# Design review: a minibinder against a bacterial oxidoreductase

The starting design is a 65-residue minibinder that pairs its strands with those of a bacterial NADP-dependent oxidoreductase domain-containing protein. All structures and binding outcomes here are computed, with no affinity measurements behind them.

Target sequence, possibly a single domain: MEKIRLGRTGLMVSRSGFGAIPIQRLDKAEAGRLLPKAYESGINFFDTARSYTDSEEKIGLALADVRGEILLATKGKGENRKKVLEDLEMSLRLLRTDYVDLLQIHNLKAPLDPEEPDGAYQGLLAAREKRMTRFIGMTTHRLDVALEAAASGLYDTVQFPLSMISAEKDLGLIAA

Starting binder: MDDDYRYDIQLLFGKDEKGKKKILVIAYEESKKGPEPIEDAEWDPSKNVVHIKFPSGRKLTIRLN

Co-folded model of the target and the binder:
Amino acid sequence: MEKIRLGRTGLMVSRSGFGAIPIQRLDKAEAGRLLPKAYESGINFFDTARSYTDSEEKIGLALADVRGEILLATKGKGENRKKVLEDLEMSLRLLRTDYVDLLQIHNLKAPLDPEEPDGAYQGLLAAREKRMTRFIGMTTHRLDVALEAAASGLYDTVQFPLSMISAEKDLGLIAA
Amino acid sequence: MDDDYRYDIQLLFGKDEKGKKKILVIAYEESKKGPEPIEDAEWDPSKNVVHIKFPSGRKLTIRLN
Repeated sequence: MEKIRLGRTGLMVSRSGFGAIPIQRLDKAEAGRLLPKAYESGINFFDTARSYTDSEEKIGLALADVRGEILLATKGKGENRKKVLEDLEMSLRLLRTDYVDLLQIHNLKAPLDPEEPDGAYQGLLAAREKRMTRFIGMTTHRLDVALEAAASGLYDTVQFPLSMISAEKDLGLIAA
Repeated sequence: MDDDYRYDIQLLFGKDEKGKKKILVIAYEESKKGPEPIEDAEWDPSKNVVHIKFPSGRKLTIRLN
């Protein structure tokens, strides 16, 4: 598995991450068993979201003592600058950390206007400037939105569900 | 949210510090004991396919055109 060195900690990012959607179905005790087991198996990238009910809290409780050895990604709604920052502040509290490694705007249905002073993209920039996140990105279920985001150069990451693709042609993002 | 997907797979597209394209596979395999992390994943840029190995031993290959 290819890995990426993380700064002065020397941490390597696994080529796979653990998504937190199924954590919603677990109680806190079950999550407290599963998440450390995933970490011990070599997963060091954990992806959650404000909309995943209490999964951020479960991750924070289970993995707080290894924060420096993992990467955390979370997501918030792309309503506006203020809401992006408010969602992130709640995420940081629940994750028991001062920062995440990746903040993404969740499930965009149309491109963001990066020039809007109170827009959600400016919220991502503010979060990065304040060092509340290291990287910024977006997720979408719409291929056209994903392609435009990738072409824009505005984001460090773009996330797209494979189950929505149903075929390989939908991932022109990589060719671009 | 109840989910029966064996292949609930998200692809995170990005670039490293040198501008090289990277894909991170975010997924899990549902097992009798609940969700488990996948064992390995690899993007082959020459054929533009993603190979995924599940802890059950099953494999999945996905073409990205």

Binder strand 1 forms backbone hydrogen bonds with target Val158, Phe160 and Leu162, while strand 2 pairs with target Arg15 and Gly17. Binder Leu12, Leu24 and Ile26 gather around target Phe45, and the loop after strand 2 covers target Phe18, Pro22 and Leu34. Each variant is made from the incumbent, the best design so far, and compared with it.

## Strand 2 and the chain ends

V25G with L64V is predicted to impair binding. Binder Val25 pairs with target Arg15 and Gly17, and binder Leu64 rests on target Leu171 and Ile174. The variant cannot be placed reliably; glycine may loosen the strand, or the shorter valine may lose packing.

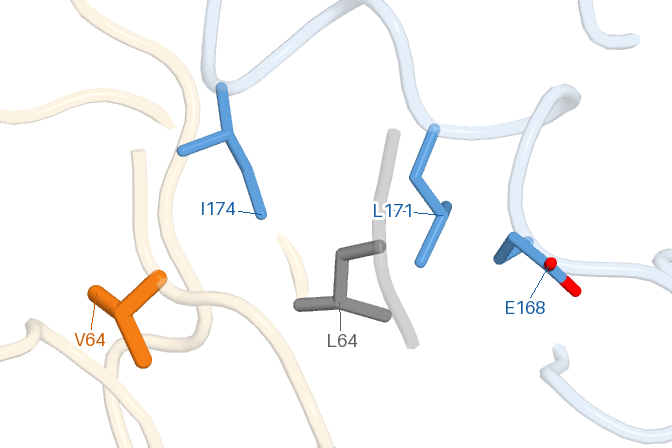
L64V, overlaid on the earlier pose near target Glu168, Leu171 and Ile174, with the old side chain gray, the new one orange and target residues blue. Here and below, any dashes link polar atoms that lie close in one sampled model; the text follows the consensus of the predictions, so the two can differ.

M1Y with N48Q also underperforms in silico. Binder Met1 has no lasting contact, and binder Asn48 only grazes target Ile174. No dependable pose emerges, which these sparse contacts do not explain.

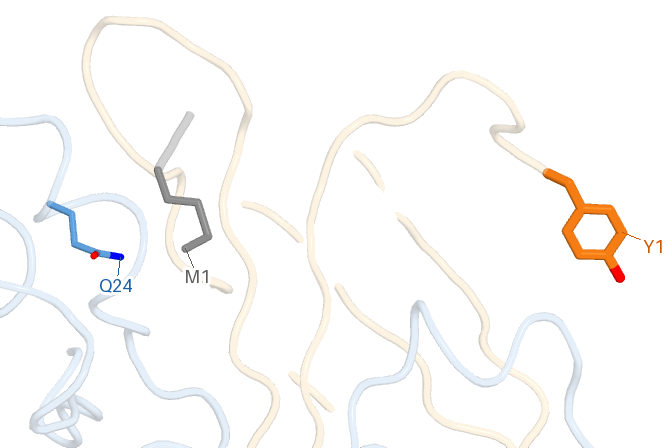
M1Y, overlaid on the earlier pose near target Gln24.

K22S with I38L is predicted to improve binding greatly and becomes the incumbent. Where binder Lys22 has no steady partner, Ser22 hydrogen-bonds to the backbone of target Arg5 and Gly7. Binder Leu38 keeps isoleucine's contact with target Ser16, and binder Leu12 gains target Leu6. A short hydroxyl side chain plausibly suits this exposed backbone, though neither mutation is tested alone.

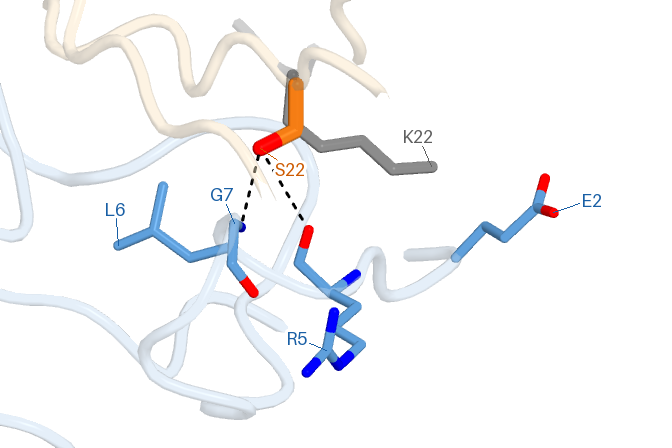
K22S beside target Glu2, Arg5, Leu6 and Gly7.

## Strand 1 and its neighbors

Together, L12A, K15A, E17L and I23A are predicted to be severely damaging. In the incumbent, Leu12 nestles among target Leu6, Phe45, Leu102, Thr157 and Gln159. Binder Lys15 pairs with the backbone of target Arg8, binder Glu17 forms a salt bridge with target Arg5, and binder Ile23 brushes target Ile4. The variant has no reliable placement, perhaps because it gives up both nonpolar bulk and a charge pair.

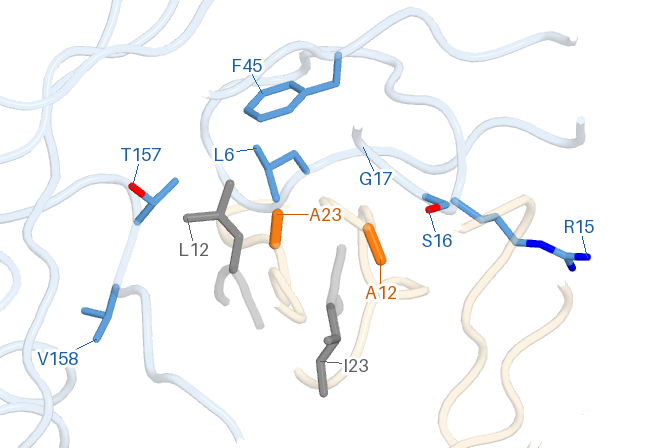
L12A and I23A, overlaid on the earlier pose near target Leu6, Arg15, Phe45 and Thr157.

The variant carrying I9V, D40N, R58I and K59N underperforms in silico. Binder Val9 preserves the contacts with target Leu162. However, neutral Asn40 loses the binder's salt bridge to target Arg15, and binder positions 58 and 59 no longer reach target Leu171 and Ile174. Strand 2 also lets go of target Arg15, suggesting a loosened edge.

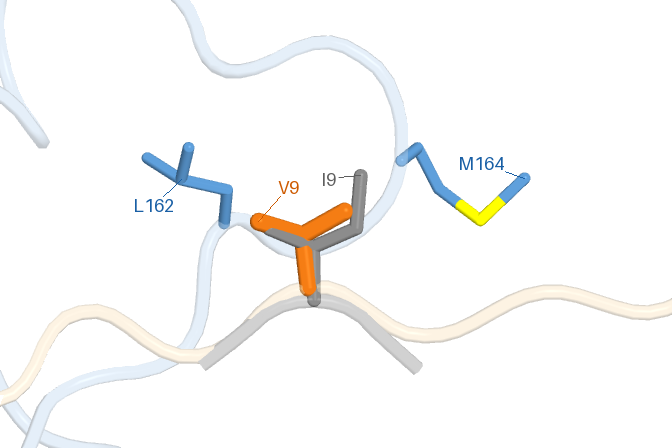
I9V beside target Leu162 and Met164.

Q10L with S22I is predicted to impair binding sharply. Binder Leu10 still lies against target Gln159 and Pro161 but lacks glutamine's hydrogen bond to the former. Binder Ile22 trades serine's hydrogen bonds for contact with target Ile4. Nonpolar packing seems a poor substitute at one or both sites.

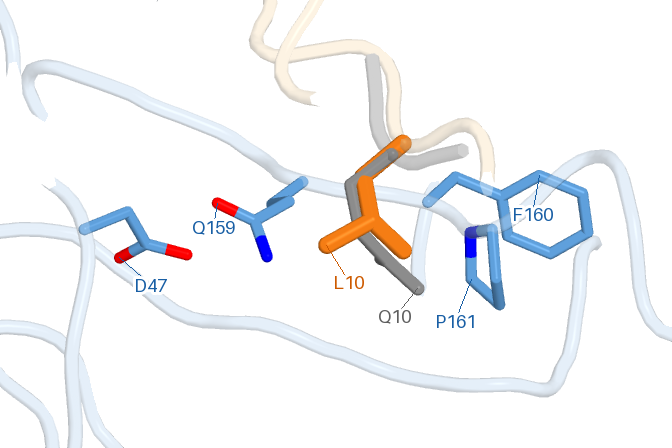
Q10L among target Asp47, Gln159, Phe160 and Pro161.

Q10D alone is predicted to be advantageous and is carried forward. Binder Asp10 keeps the hydrogen bond to target Gln159, and binder residues 10, 11 and 13 all gain packing against target Phe160. A shorter polar side chain may let the strand settle closer.

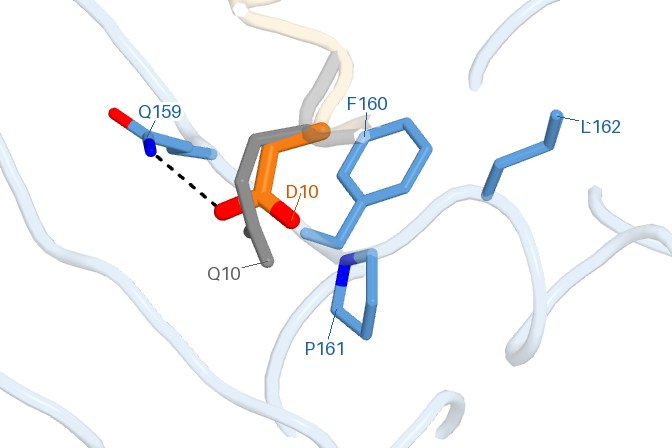
Q10D beside target Gln159, Phe160, Pro161 and Leu162.

## The surface around target Gly17 and Phe45

A27T on its own is predicted to be highly damaging. Binder position 27 retains its backbone bonds to target Gly17 and Gly19, but binder Tyr28 loses target Phe18. The branched threonine may be too bulky where the chains run so close.

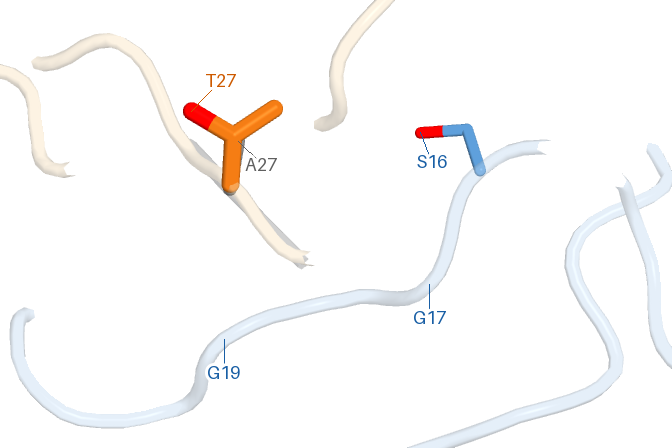
A27T facing target Ser16, Gly17 and Gly19.

Combining K15E, E17D, L24E and A41Y gives a variant that underperforms badly in silico. Binder positions 15 and 17 keep their contacts with target Arg8, and binder Tyr41 adds packing against target Arg15. Binder Glu24 loses leucine's contacts with target Arg15 and Ser16, and the pose shifts. Its charge beside nonpolar target Val13 and Phe45 is a plausible, unisolated cause.

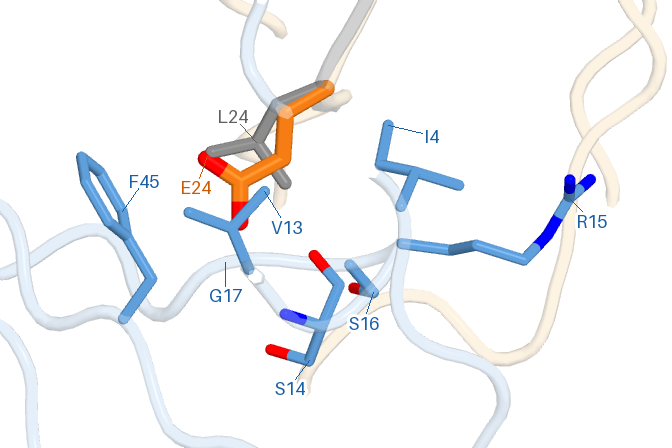
L24E among target Val13, Arg15, Ser16 and Phe45.

E36D with N48F is predicted to impair binding greatly. These binder positions lose only glancing contacts, with target Phe18 and Ile174 respectively. Strand 1 also loses its packing against target Phe160, which may matter more, but the local changes do not explain why.

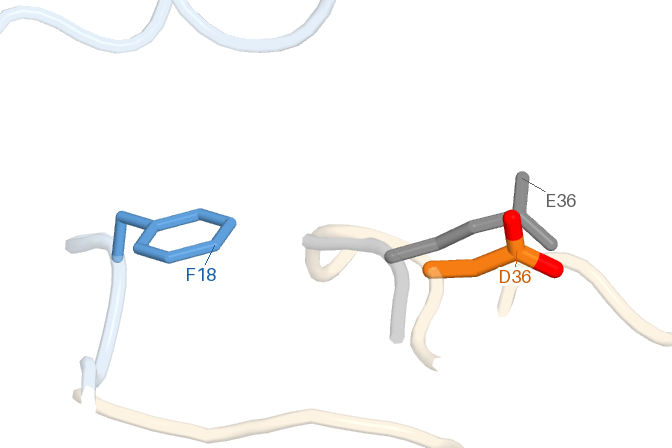
E36D near target Phe18.

For L12K with E39Q, the predicted effect is severely damaging. Binder Glu39 merely skims target Met1, whereas binder Leu12 fills the largely nonpolar site around target Phe45 and Leu102. No trustworthy pose results, probably because burying lysine's charge is costly.

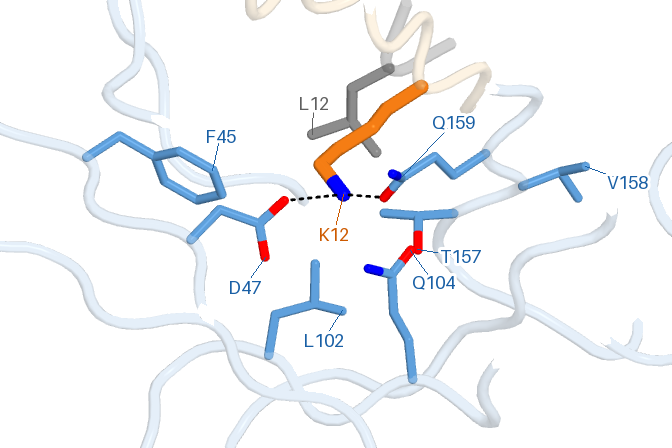
L12K, overlaid on the earlier pose near target Phe45, Leu102, Thr157 and Gln159.

## The patch around target Phe18 and Pro22

A27G with Y28W outperforms the incumbent in silico and replaces it. Binder Gly27 keeps its backbone bond to target Gly17 but loses that to Gly19. Binder Trp28 covers target Phe18, Ile21 and Pro22, as tyrosine does, and adds target Gly19. Glycine may make room for the broader ring, although their contributions cannot be separated.

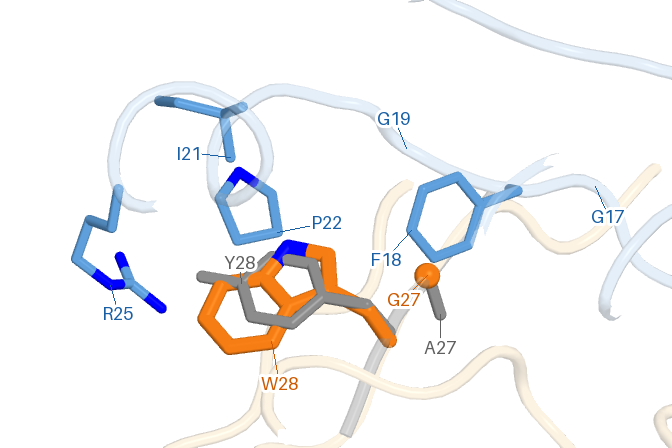
Y28W and A27G beside target Gly17, Phe18, Gly19, Ile21 and Pro22.

K21M with W28N is predicted to be very damaging. Binder Met21 loses lysine's hydrogen bond to the backbone of target Ile174. Binder Asn28 gains bonds to the backbone of target Ala20 and Ile21 but leaves target Phe18. These polar contacts may not repay the loss of a large aromatic surface.

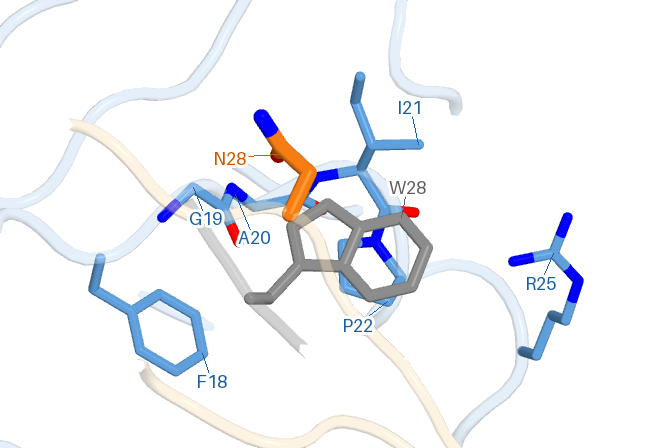
W28N beside target Phe18, Gly19, Ala20, Ile21 and Pro22.

K21P with P35I is predicted to be tolerated, with about equal binding, so the incumbent stays. Binder Pro21 loses contact with the target, while binder Ile35 adds target Phe18 to proline's contacts with target Pro22, Leu26 and Leu34. Gain and loss may cancel, or both may be minor.

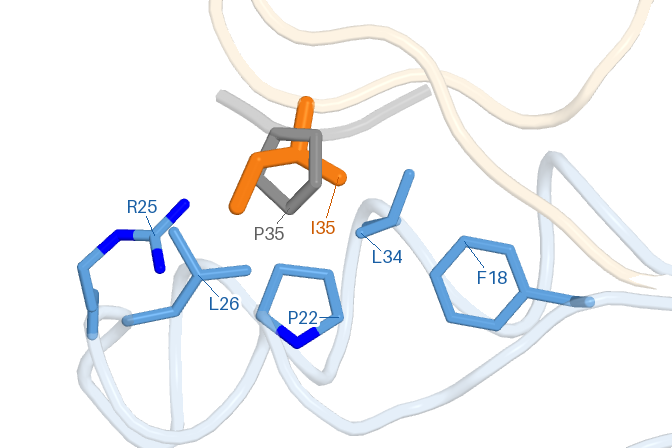
P35I among target Phe18, Pro22, Leu26 and Leu34.

P37L with L38I underperforms by a wide margin in silico. Both binder positions keep their partners: target Phe18, Ala38 and Ile43 for position 37, and target Ser16 for position 38. Binder Trp28, however, loses target Phe18 and Gly19. Removing proline's constraint or restoring isoleucine's branching may reshape the loop.

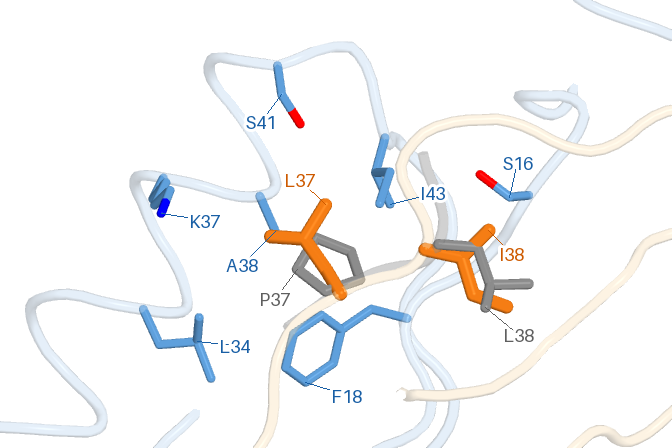
P37L and L38I near target Ser16, Phe18, Ala38 and Ile43.

## The binder loop and the interface rim

A41S with I62V is predicted to improve binding, and both mutations are kept. Binder Ala41 offers only a backbone bond to target Arg15, whereas Ser41 uses backbone and hydroxyl to engage target Arg15 and Ser16. Binder Val62 remains against target Leu162. The added hydrogen bonds are a plausible explanation, though serine is not tested alone.

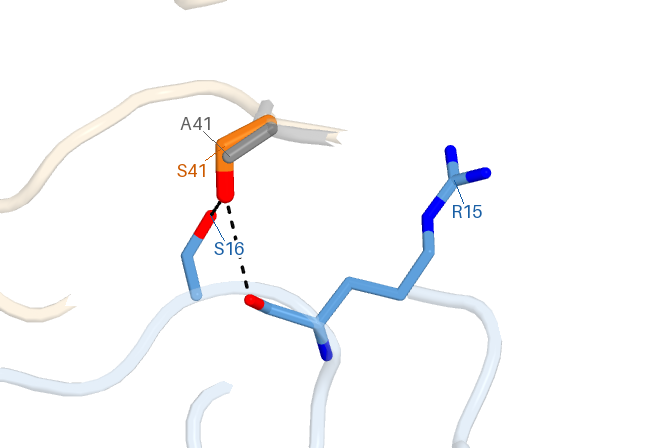
A41S beside target Arg15 and Ser16.

The combination of P35I, E42Y, P45S and R63D is predicted to be advantageous and becomes the incumbent. Binder Ile35 adds target Phe18 and Leu34, while binder Tyr42 lies against target Arg15 without glutamate's salt bridge. Binder Ser45 and Asp63 make no steady contact. Fuller nonpolar coverage may help, but P35I also appears in the earlier neutral variant, so the credit remains uncertain.

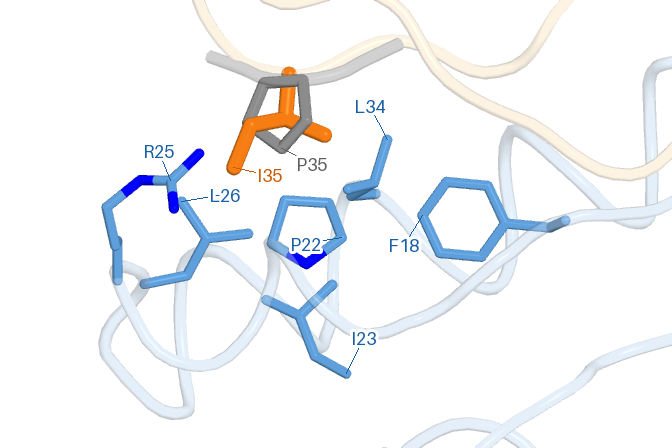
P35I beside target Phe18, Pro22, Ile23, Leu26 and Leu34.

I23A with E36D is predicted to impair binding severely. Binder Ala23 loses isoleucine's packing against target Ile174, while binder Asp36 gains a salt bridge to target Lys37. An exposed charge pair may not offset lost packing, but each mutation also occurs in another strongly disfavored variant, so either could be responsible.

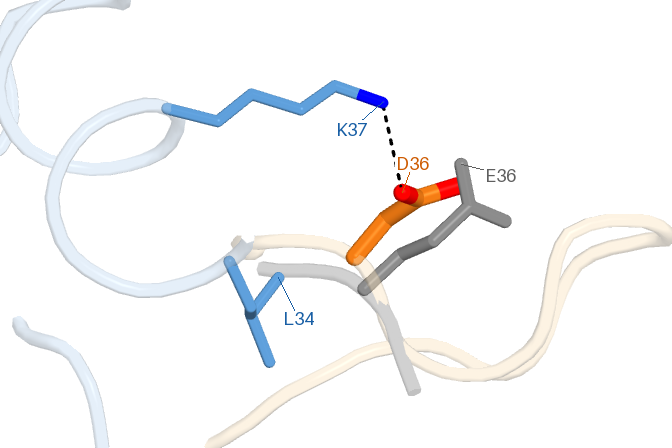
E36D near target Leu34 and Lys37.

## The complete interface

The best design overall carries Q10D, K22S, A27G, Y28W, P35I, I38L, A41S, E42Y, P45S, I62V and R63D. It far outperforms the starting design in silico, and its interface is modelled with confidence.

Final binder: MDDDYRYDIDLLFGKDEKGKKSILVIGWEESKKGIEPLEDSYWDSSKNVVHIKFPSGRKLTVDLN

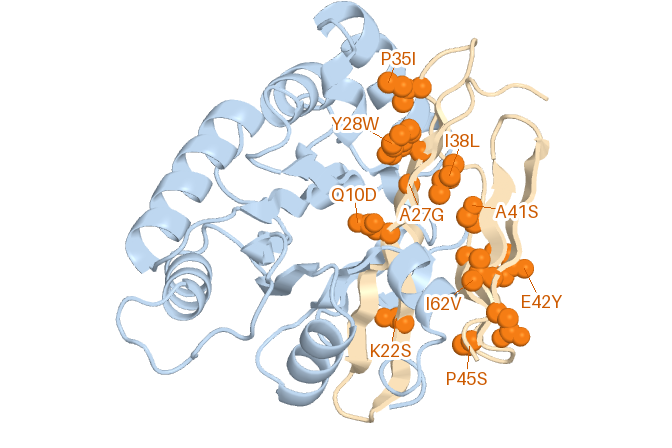
The final complex, with the target pale blue, the binder pale orange and side chains that differ from the start as orange spheres.

The predictions favor a binder whose strands pair with both target edges, Val158 to Leu162 and Arg15 to Gly19. Nonpolar binder Leu12, Leu24 and Ile26 surround target Phe45, with binder Phe13 and Ile23 against target Ile174. Near target Pro22, the favored binder has a tiny residue at 27, a large aromatic at 28, a nonpolar residue at 35, and Pro37 followed by Leu38. Short hydrogen-bonding side chains complete the interface: aspartate at binder position 10 and serine at 22 and 41.

The predictions disfavor threonine at binder position 27, as well as variants that put charge at 12 or 24, trim 12 or 23 to alanine, place glycine at 25 or aspartate at 36, remove the ring at 28, or make 10 and 22 nonpolar. Only Q10D and A27T are tested singly, so the firmest predicted preferences are a short polar side chain at 10 and minimal bulk at 27.